The target was a cupin type-2 domain-containing protein from Bacteroidota, and the sequence used may be one domain of a longer protein. Cupins are small β-barrel proteins.

Target sequence: MENKPLDNVFDAPGWDKIKEYYETLIEKPGFRIEKIMSSGHTSPAEGWYDQNENETVILLKGHAVIEFEKDRRVEMKTGDVLTIYAHELHKVVFTSVDPECVWVAVFWN

The binder was a nanobody, a single antibody domain that recognizes its target largely through three loops, CDR1, CDR2 and CDR3. Its residues are numbered sequentially along the chain shown, not by an antibody scheme.

Starting binder sequence: QVQLVESGGGLVQAGGSLRLSCAASGRTSSIIQYGWFRQAPGKERDIVAAINVDTGNTYYADSVKGRFTISRDNAKNTVYLQMNSLKPEDTAVYYCNAAYVNPEDGPREASWGQGTQVTVSS

Modelled complex:
């Protein structure tokens, strides 16, 4: 019998929902794939994320709002895909609680 | 625990206005955000508007921007949804939602109201 590990992006055993859940699914030179779970968690009110990588994020469950410079806001719902290019300032300003948000993020160069 | 009771729904002609109210009770000091959601027959429940308690920042779905306003009366622990220029597409059951921490720095949980029907006739 061959054992192949099978993960499910909707499973987060042991996640207590106090902080966002992060799990690296794979990491190679030039890219990584992370699973992220949010439940009402948002970016700090001050400051912006400014990252060296490009990020393509897929929202698999829930509702979220991402803010870019100049009060530009992007609503994401289940199935939406958004690419944030390197050094695009952004932050998360809303994530739903029931249901929680489940994300897959691909960071690439 | 947090309990939510909505009111203010009803039947209105297209172009009209309604104001929904959502009264919160219980551990209201633990609430970190309020939201209004709606569910039309055969559709999933979608977010309409939200307000962050700490910052007062508001969010609106694209379909309601410029027509709906979320606001909060902290003294009454009540959140409102002013709905103007209503369209038949706004017909749905509207639900109030509150996200709260339990206990402080603990897990985030949500409470829902029972919903209030809004029907917009053409």

The site on the target combined strand residues (H63 to V65, R73, E75 to K77, and V93 to T95) with loop residues (K17, S39, G40, and S96 to D98). It was chemically mixed. V65, V93, F94 and V97 offered nonpolar surface, R73, K77 and K17 carried positive charge, and E75 and D98 carried negative charge.

In the starting model, binder Q33 in CDR1 packed against target F94 and hydrogen-bonded to the backbone of target T95. In CDR2, binder A50 also lay against F94, while binder Y59 contacted target V65 and E75. In CDR3, binder A99 and A110 met target V97, and binder R108 reached the target's S39 to H41 loop. No binder described here was made or tested in a laboratory; the structures and the effects on binding alike are computed predictions.

Each step below was compared with the parent sequence, meaning the best design up to that point.

## Step 1: R108Y

Assessed with R108Y, the binder was predicted to underperform the parent sequence. In the parent, R108 in CDR3 packed against target S39, G40 and H41 and hydrogen-bonded to the backbone of G40. With Y108, the model gave no reliable placement, so no replacement contacts could be described. A plausible inference is that tyrosine, uncharged and aromatic, could not stand in for arginine's long, charged side chain. R108 was retained.

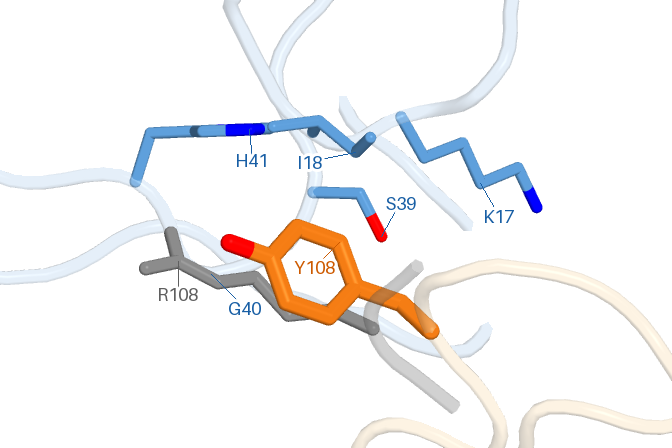
Close-up of R108Y, with the old side chain in gray, the new one in orange and target residues K17, I18, S39, G40 and H41 in blue. Here and below, any dashes link polar atoms that lie close in one sampled model; a bond that most other predictions lack is treated as absent in the text.

## Step 2: Q33R

The short version for Q33R: likely much worse binding. Q33 sat in CDR1, where its side chain combined packing on target F94 with a hydrogen bond to the backbone of target T95. The arginine variant had no dependable modelled pose. Arginine is longer than glutamine and positively charged, so it may have been a poor substitute for a neutral amide beside an aromatic residue. The parent sequence kept Q33.

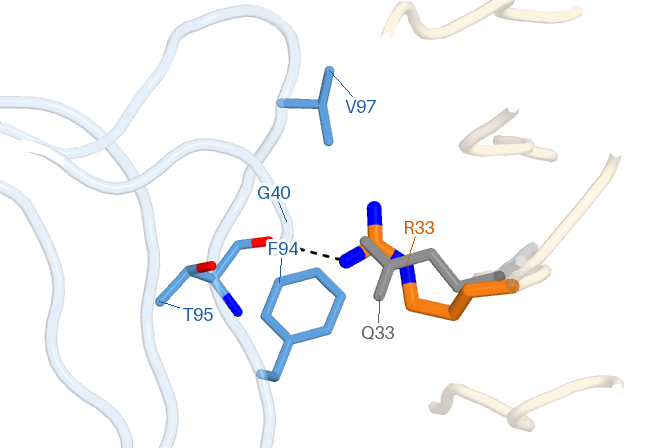
Close-up of Q33R, with target residues G40, F94, T95 and V97 drawn.

## Step 3: G106R

For the G106R variant, predicted affinity for the target fell relative to the parent sequence. G106 belonged to CDR3 and made only marginal contact with target I18. The edit replaced a residue that has no side chain with one that is long and charged, and the resulting complex could not be placed with confidence. Size offers a simple tentative explanation, since this part of the loop may have had little room for a large side chain. G106 stayed in place.

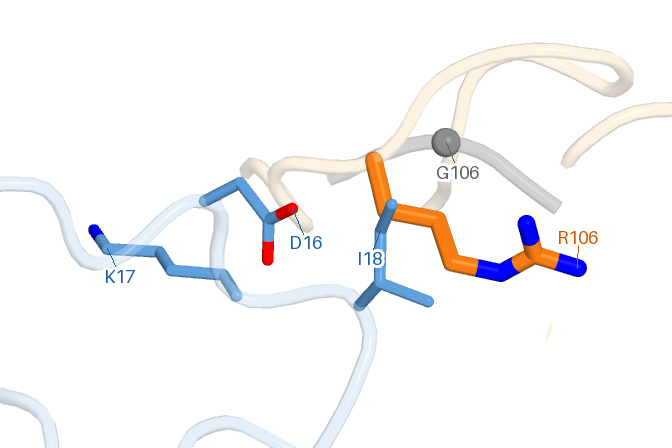
Close-up of G106R, with target residues D16, K17 and I18 drawn.

## Step 4: G106Y, P107G and R108Y

Three neighboring CDR3 edits, G106Y, P107G and R108Y, were introduced together. Assessed as a set, they were predicted to make the binder underperform the parent sequence. Before the edits, G106 brushed target I18, P107 lay loosely near target D16, K17 and I18, and R108 held the S39 to H41 loop. None of the three new residues had a trustworthy position in the model. R108Y had already been unfavorable alone, which may account for part of the loss, but the shares of G106Y and P107G could not be separated. None of the edits was carried forward.

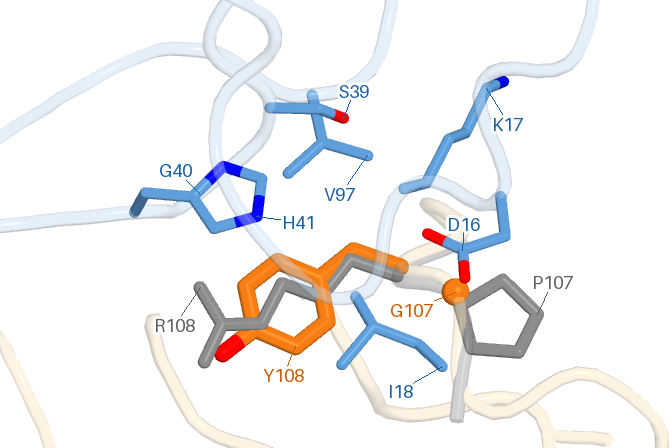
Close-up of R108Y and P107G, with target residues D16, K17, I18, S39, G40, H41 and V97 drawn.

## Step 5: A99G, P107E and R108Y

This step combined A99G, P107E and R108Y, all in CDR3. The short version for the set: likely worse binding. The parent's A99 packed on target V97, P107 made slight contact with target D16, K17 and I18, and R108 supplied the packing and hydrogen bond at the S39 to H41 loop. The model offered no firm pose for the variant. The loss of arginine may again have contributed, as it had when tested alone, but the effects of A99G and P107E remained unresolved. The parent sequence was unchanged.

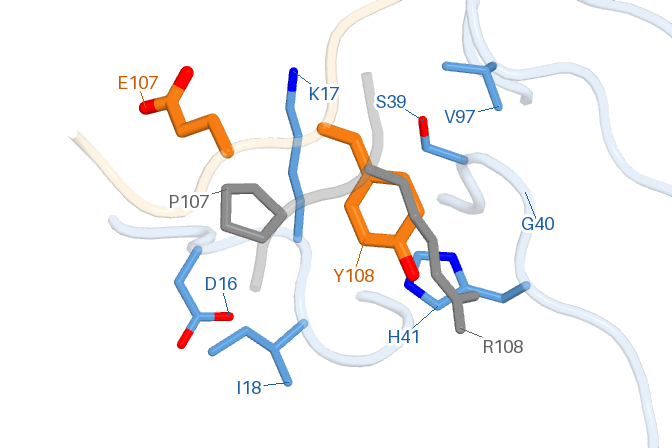
Close-up of R108Y and P107E, with target residues D16, K17, I18, S39, G40, H41 and V97 drawn.

## Step 6: N52D

For the N52D variant, predicted affinity for the target rose relative to the parent sequence. N52, in CDR2, had made no lasting contact with the target. The new D52 packed against target F94, and binder R108 gained packing on target V97. These added contacts may explain the gain, although they do not show why aspartate's negative charge should have been favorable beside an aromatic ring. N52D was carried forward, and D52 became part of the parent sequence.

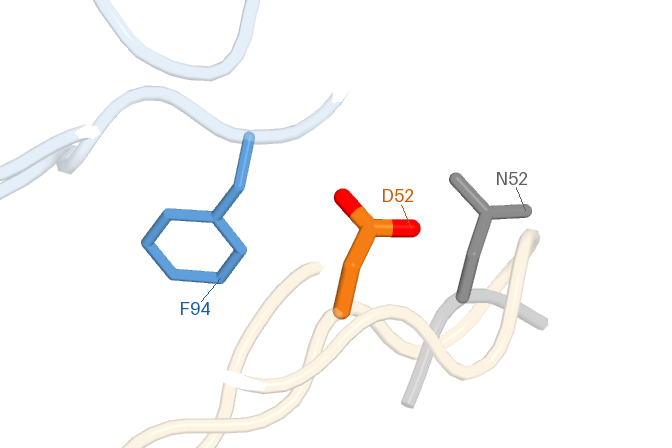
Close-up of N52D, with target residue F94 drawn.

## Step 7: Q33R

Q33R was tried again, now in the presence of D52. Assessed in this background, the binder was predicted to underperform the parent sequence. Q33 still packed on target F94 and hydrogen-bonded to the backbone of target T95, whereas R33 again had no settled placement. The predicted loss was smaller than in the first test of this edit, but its direction was the same. The earlier inference still applied: a longer, charged side chain seemed a poor replacement for the neutral amide. Q33 was kept.

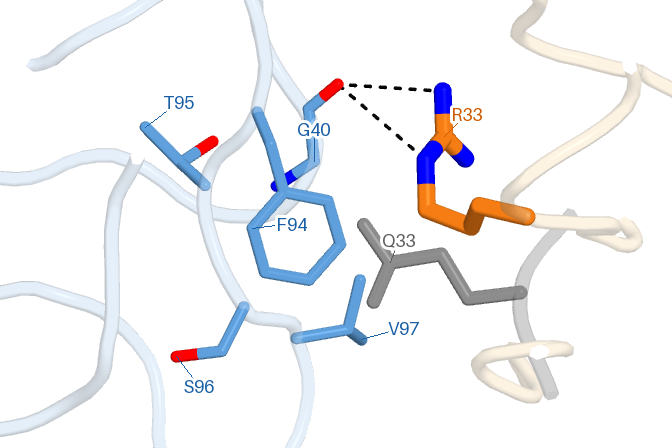
Close-up of Q33R, with target residues G40, F94, T95, S96 and V97 drawn.

## Step 8: N57K

The short version for N57K: likely much worse binding. In the parent sequence, N57 in CDR2 hydrogen-bonded to target R73 and packed on target V93. The lysine variant yielded no reliable pose. Lysine would have brought a positive charge close to the positively charged R73, and repulsion between like charges is a reasonable inference for the large loss. Asparagine, by contrast, is polar without carrying a charge. N57 was retained.

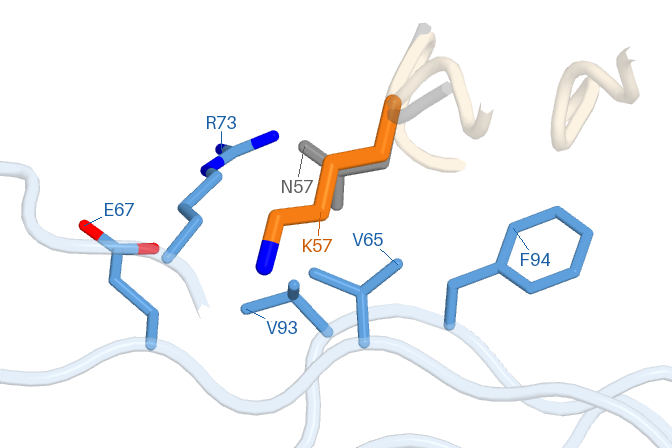
Close-up of N57K, with the variant laid onto the earlier design's pose and target residues V65, E67, R73, V93 and F94 drawn.

## Step 9: A50S

For the A50S variant, predicted affinity for the target fell relative to the parent sequence. A50, in CDR2, packed on target F94, and S50 did the same. The listed contacts therefore did not explain the result. One cautious inference is that serine's polar hydroxyl suited the aromatic surface of F94 less well than alanine's small, nonpolar methyl group. A50 remained in the parent sequence.

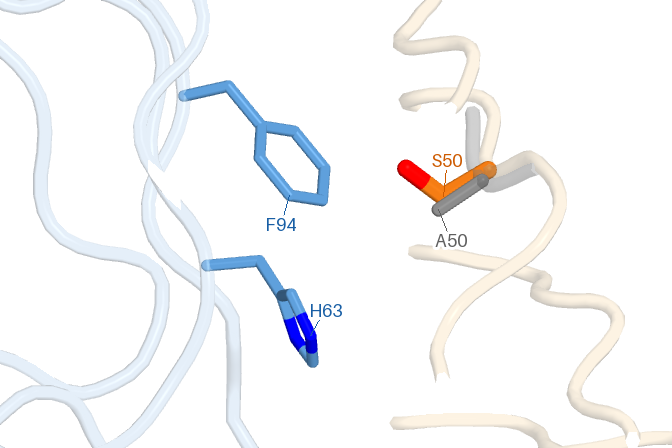
Close-up of A50S, with target residues H63 and F94 drawn.

## Step 10: Y100W, V101I and P107R

Three CDR3 edits, Y100W, V101I and P107R, were made together. Assessed as a set, they were predicted to make the binder outperform the parent sequence by a wide margin. Y100 and V101 had made no lasting target contact, and neither did W100 or I101. P107 had only grazed target D16, and R107 had no steady partner.

The recorded gains lay elsewhere. Binder Q33 added packing on target S96, Y59 added packing on F94, and N97 formed a hydrogen bond to D98. In exchange, R108 lost its packing on target S39 and H41. The edits may have acted indirectly, through the shape of the loop, but none could be credited separately. All three were carried forward.

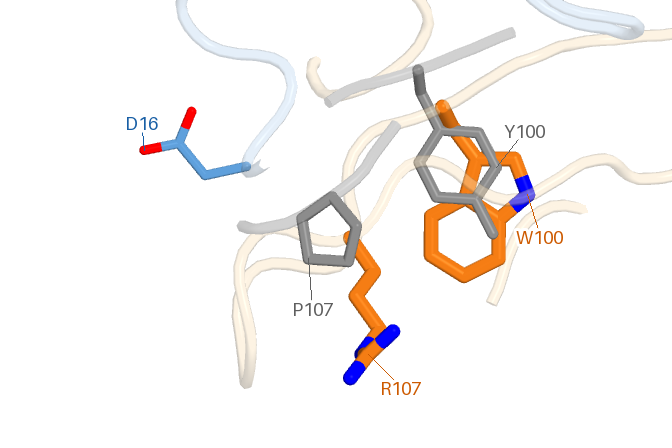
Close-up of P107R and Y100W, with target residue D16 drawn.

## Step 11: A50V, Y59F and N97Y

This step joined A50V and Y59F in CDR2 with N97Y in CDR3. The short version for the set: likely worse binding. V50 preserved the packing on target F94. Y59 had packed on target H63, V65, E75 and F94, whereas F59 contacted V65, R73 and E75. N97 had hydrogen-bonded to target D98; Y97 instead packed on F94 and hydrogen-bonded to the backbone of V97.

The binder also shifted on the target. It gained a salt bridge between binder D46 and target K77, but binder Q33 lost its hydrogen bond to the backbone of target T95. The lost polar contacts may have outweighed the new ones, though no single edit could be blamed. All three were left out of the parent sequence.

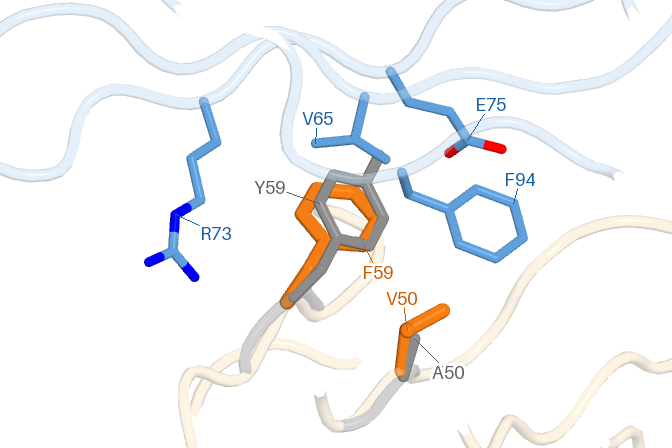
Close-up of Y59F and A50V, with the old binder laid onto the new pose and target residues V65, R73, E75 and F94 drawn.

## Step 12: N57L

For the N57L variant, predicted affinity for the target fell relative to the parent sequence. N57 now hydrogen-bonded to target R73 and to the backbone of target V93, while also packing on V93. L57 packed more broadly, on V65, R73, V93 and F94, but its nonpolar side chain could make no hydrogen bond. That loss is a likely reason the additional packing did not pay off. Elsewhere, binder Q33 lost its packing on target S96 and its hydrogen bond to the backbone of V97. N57 was kept.

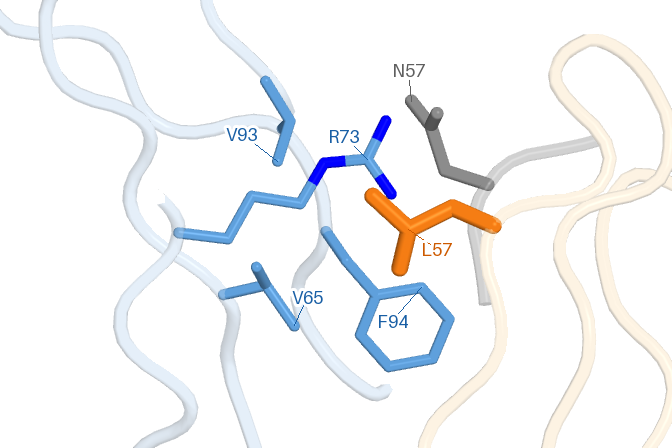
Close-up of N57L, with target residues V65, R73, V93 and F94 drawn.

## Step 13: N57F

Assessed with N57F, the binder was predicted to underperform the parent sequence by a wide margin. F57 packed on target R73 and V93, but both of N57's hydrogen bonds were gone. Binder Y59 gained a hydrogen bond to target H63, while binder Q33 lost packing on target S96 and V97. As with leucine, the inability of a nonpolar side chain to hydrogen-bond offers a plausible explanation. Aromatic bulk did not compensate in the prediction. N57 remained in place.

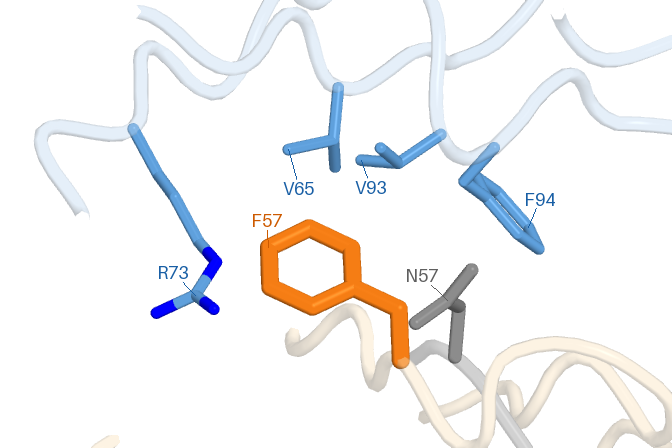
Close-up of N57F, with target residues V65, R73, V93 and F94 drawn.

## Step 14: Q33S

The short version for Q33S: likely much worse binding. By this stage Q33 packed on target F94, S96 and V97, and hydrogen-bonded to the backbone of both T95 and V97. The serine variant had no dependable pose. Serine is polar but much shorter than glutamine, so it probably could not cover the same surface while preserving both hydrogen bonds. Q33 was retained.

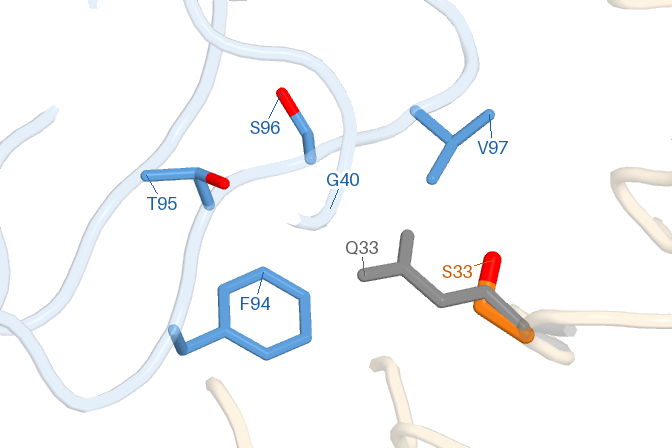
Close-up of Q33S, with the variant laid onto the earlier design's pose and target residues G40, F94, T95, S96 and V97 drawn.

## Step 15: R107L

For the R107L variant, predicted affinity for the target rose relative to the parent sequence. Neither R107 nor L107, both in CDR3, made steady contact with the target, and no other contact was recorded as changing. The interface therefore gave no explanation for the gain. The result did indicate that arginine's positive charge was not needed at this position. R107L was carried forward, so the parent sequence now held D52, W100, I101 and L107.

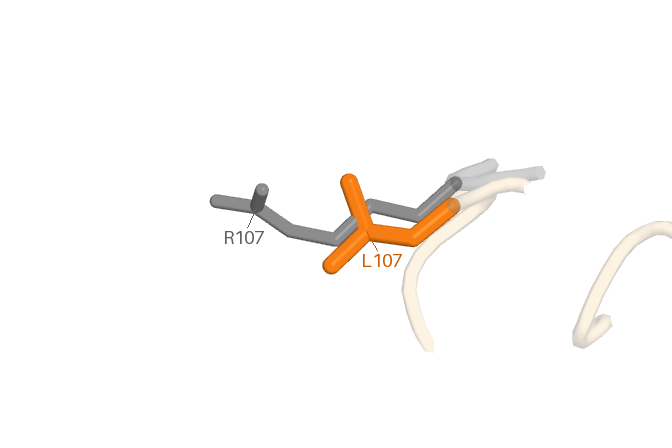
Close-up of R107L, with no target residue close enough to be drawn.

## Step 16: A99K

Assessed with A99K, the binder was predicted to underperform the parent sequence by a wide margin. A99, in CDR3, packed its small methyl group on target V97. Lysine's placement could not be modelled reliably. Its long, positively charged side chain was probably ill suited to a position where a small nonpolar group met a nonpolar valine. A99 was kept.

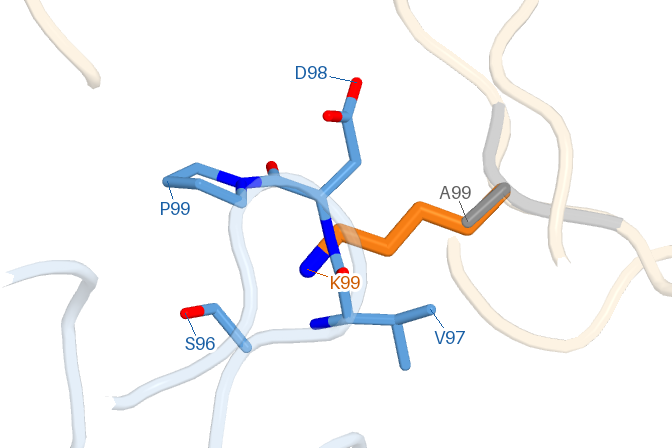
Close-up of A99K, with the variant laid onto the earlier design's pose and target residues S96, V97, D98 and P99 drawn.

## Step 17: R108N

The short version for R108N: likely much worse binding. R108 now packed on target K17 and V97 and hydrogen-bonded to both the side chain and the backbone of target S39. N108 had no trustworthy modelled position. Asparagine is polar but shorter than arginine and uncharged, so it may have been unable to span the same set of contacts. R108 stayed in the parent sequence.

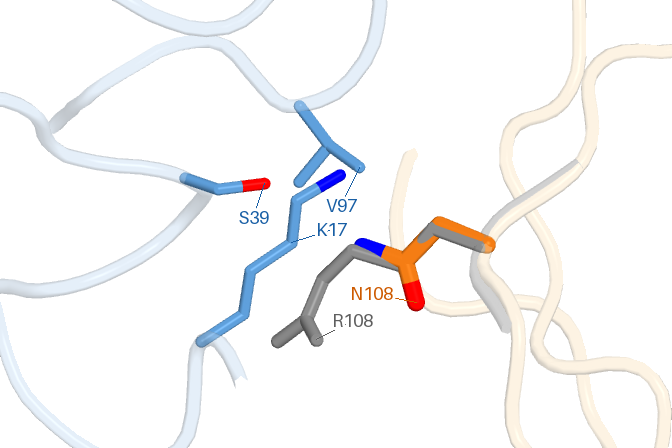
Close-up of R108N, with the variant laid onto the earlier design's pose and target residues K17, S39 and V97 drawn.

## Step 18: N97F

For the N97F variant, predicted affinity for the target fell far below that of the parent sequence. N97, in CDR3, had hydrogen-bonded to target D98. F97 made only glancing contact with the same residue. Binder R108 gained packing on target S39 but lost its hydrogen bond to that side chain. The likely reason is chemical: phenylalanine's nonpolar ring could not replace asparagine's hydrogen bond to a charged aspartate. N97 was retained.

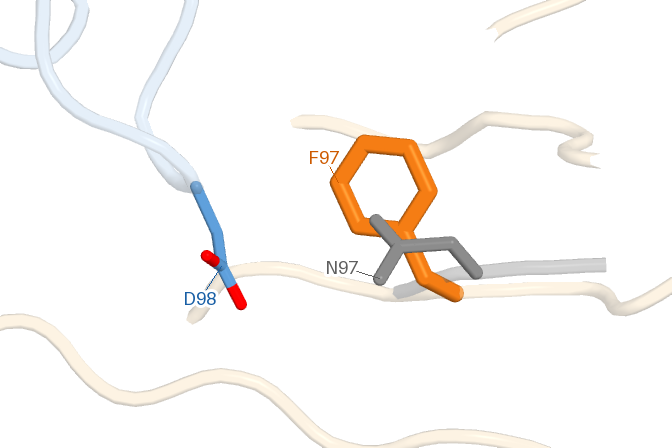
Close-up of N97F, with target residue D98 drawn.

## Step 19: Q33L, I101G and R108P

This step combined Q33L in CDR1 with I101G and R108P in CDR3. Assessed as a set, the edits were predicted to make the binder underperform the parent sequence by a wide margin. Q33 and R108 had both packed on the target and hydrogen-bonded to it, whereas I101 had made no steady contact. The variant had no reliable pose. Neither leucine nor proline has a side chain able to hydrogen-bond, which may have contributed, but the three effects could not be separated. None of the edits was adopted.

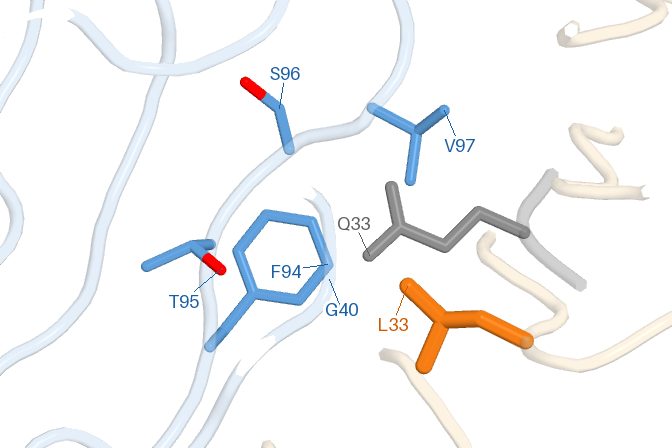
Close-up of Q33L, with target residues G40, F94, T95, S96 and V97 drawn.

## The final design and what the target favored

The best design overall was the parent sequence established by R107L. It differed from the starting binder by N52D, Y100W, V101I and P107L, and its predicted binding was far stronger.

Final binder sequence: QVQLVESGGGLVQAGGSLRLSCAASGRTSSIIQYGWFRQAPGKERDIVAAIDVDTGNTYYADSVKGRFTISRDNAKNTVYLQMNSLKPEDTAVYYCNAAWINPEDGLREASWGQGTQVTVSS

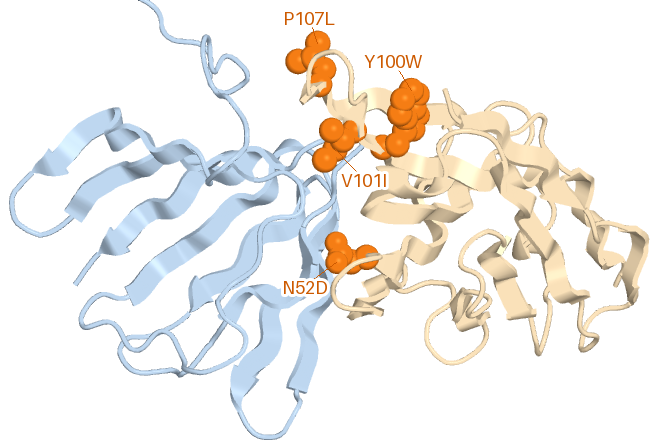
The whole final complex, with the target in pale blue, the binder in pale orange and the side chains that differ from the start shown as orange spheres.

The predictions favored a binder that covered the target's F94 to D98 stretch with closely fitted side chains and met its polar groups with hydrogen bonds. Binder position 33 was central. Glutamine joined packing on F94, S96 and V97 to hydrogen bonds with the backbone of T95 and V97. Arginine and serine were both unfavorable there, which points to a neutral, polar side chain of glutamine's length. Leucine also appeared in an unfavorable set, but was not tested alone.

Position 57 favored asparagine. Lysine, leucine and phenylalanine all lowered predicted binding, so a small, uncharged, polar residue seems advisable near target R73 and V93. More packing did not make up for the lost hydrogen bonds. Position 97 likewise favored asparagine beside target D98. Phenylalanine was strongly unfavorable, while tyrosine was tried only within a set.

Position 108 favored arginine, which reached target K17, S39 and V97. Tyrosine and asparagine each weakened the prediction, and proline did so only in combination. Positions 50 and 99 favored alanine, against target F94 and V97 respectively. Serine at 50 and lysine at 99 were unfavorable, whereas valine at 50 and glycine at 99 were tested only alongside other edits. Tyrosine at 59 made broad contact with H63, V65, E75 and F94, but its replacement by phenylalanine was never isolated.

Aspartate at position 52 was favorable and added contact with F94. At position 107, leucine was preferred to arginine for reasons the contacts did not reveal. W100 and I101 arrived in a strongly favorable set, so their separate value remains uncertain. At position 106, glycine is the safer choice, since arginine was unfavorable alone and tyrosine was unfavorable in a set.

For further design against this site, the predictions favor keeping the glutamine, asparagine and arginine hydrogen bonds and the small alanine contacts. They advise against placing lysine near R73 or V97, or trading hydrogen bonds for nonpolar bulk. Favorable changes may also lie at loop positions that never touch the target.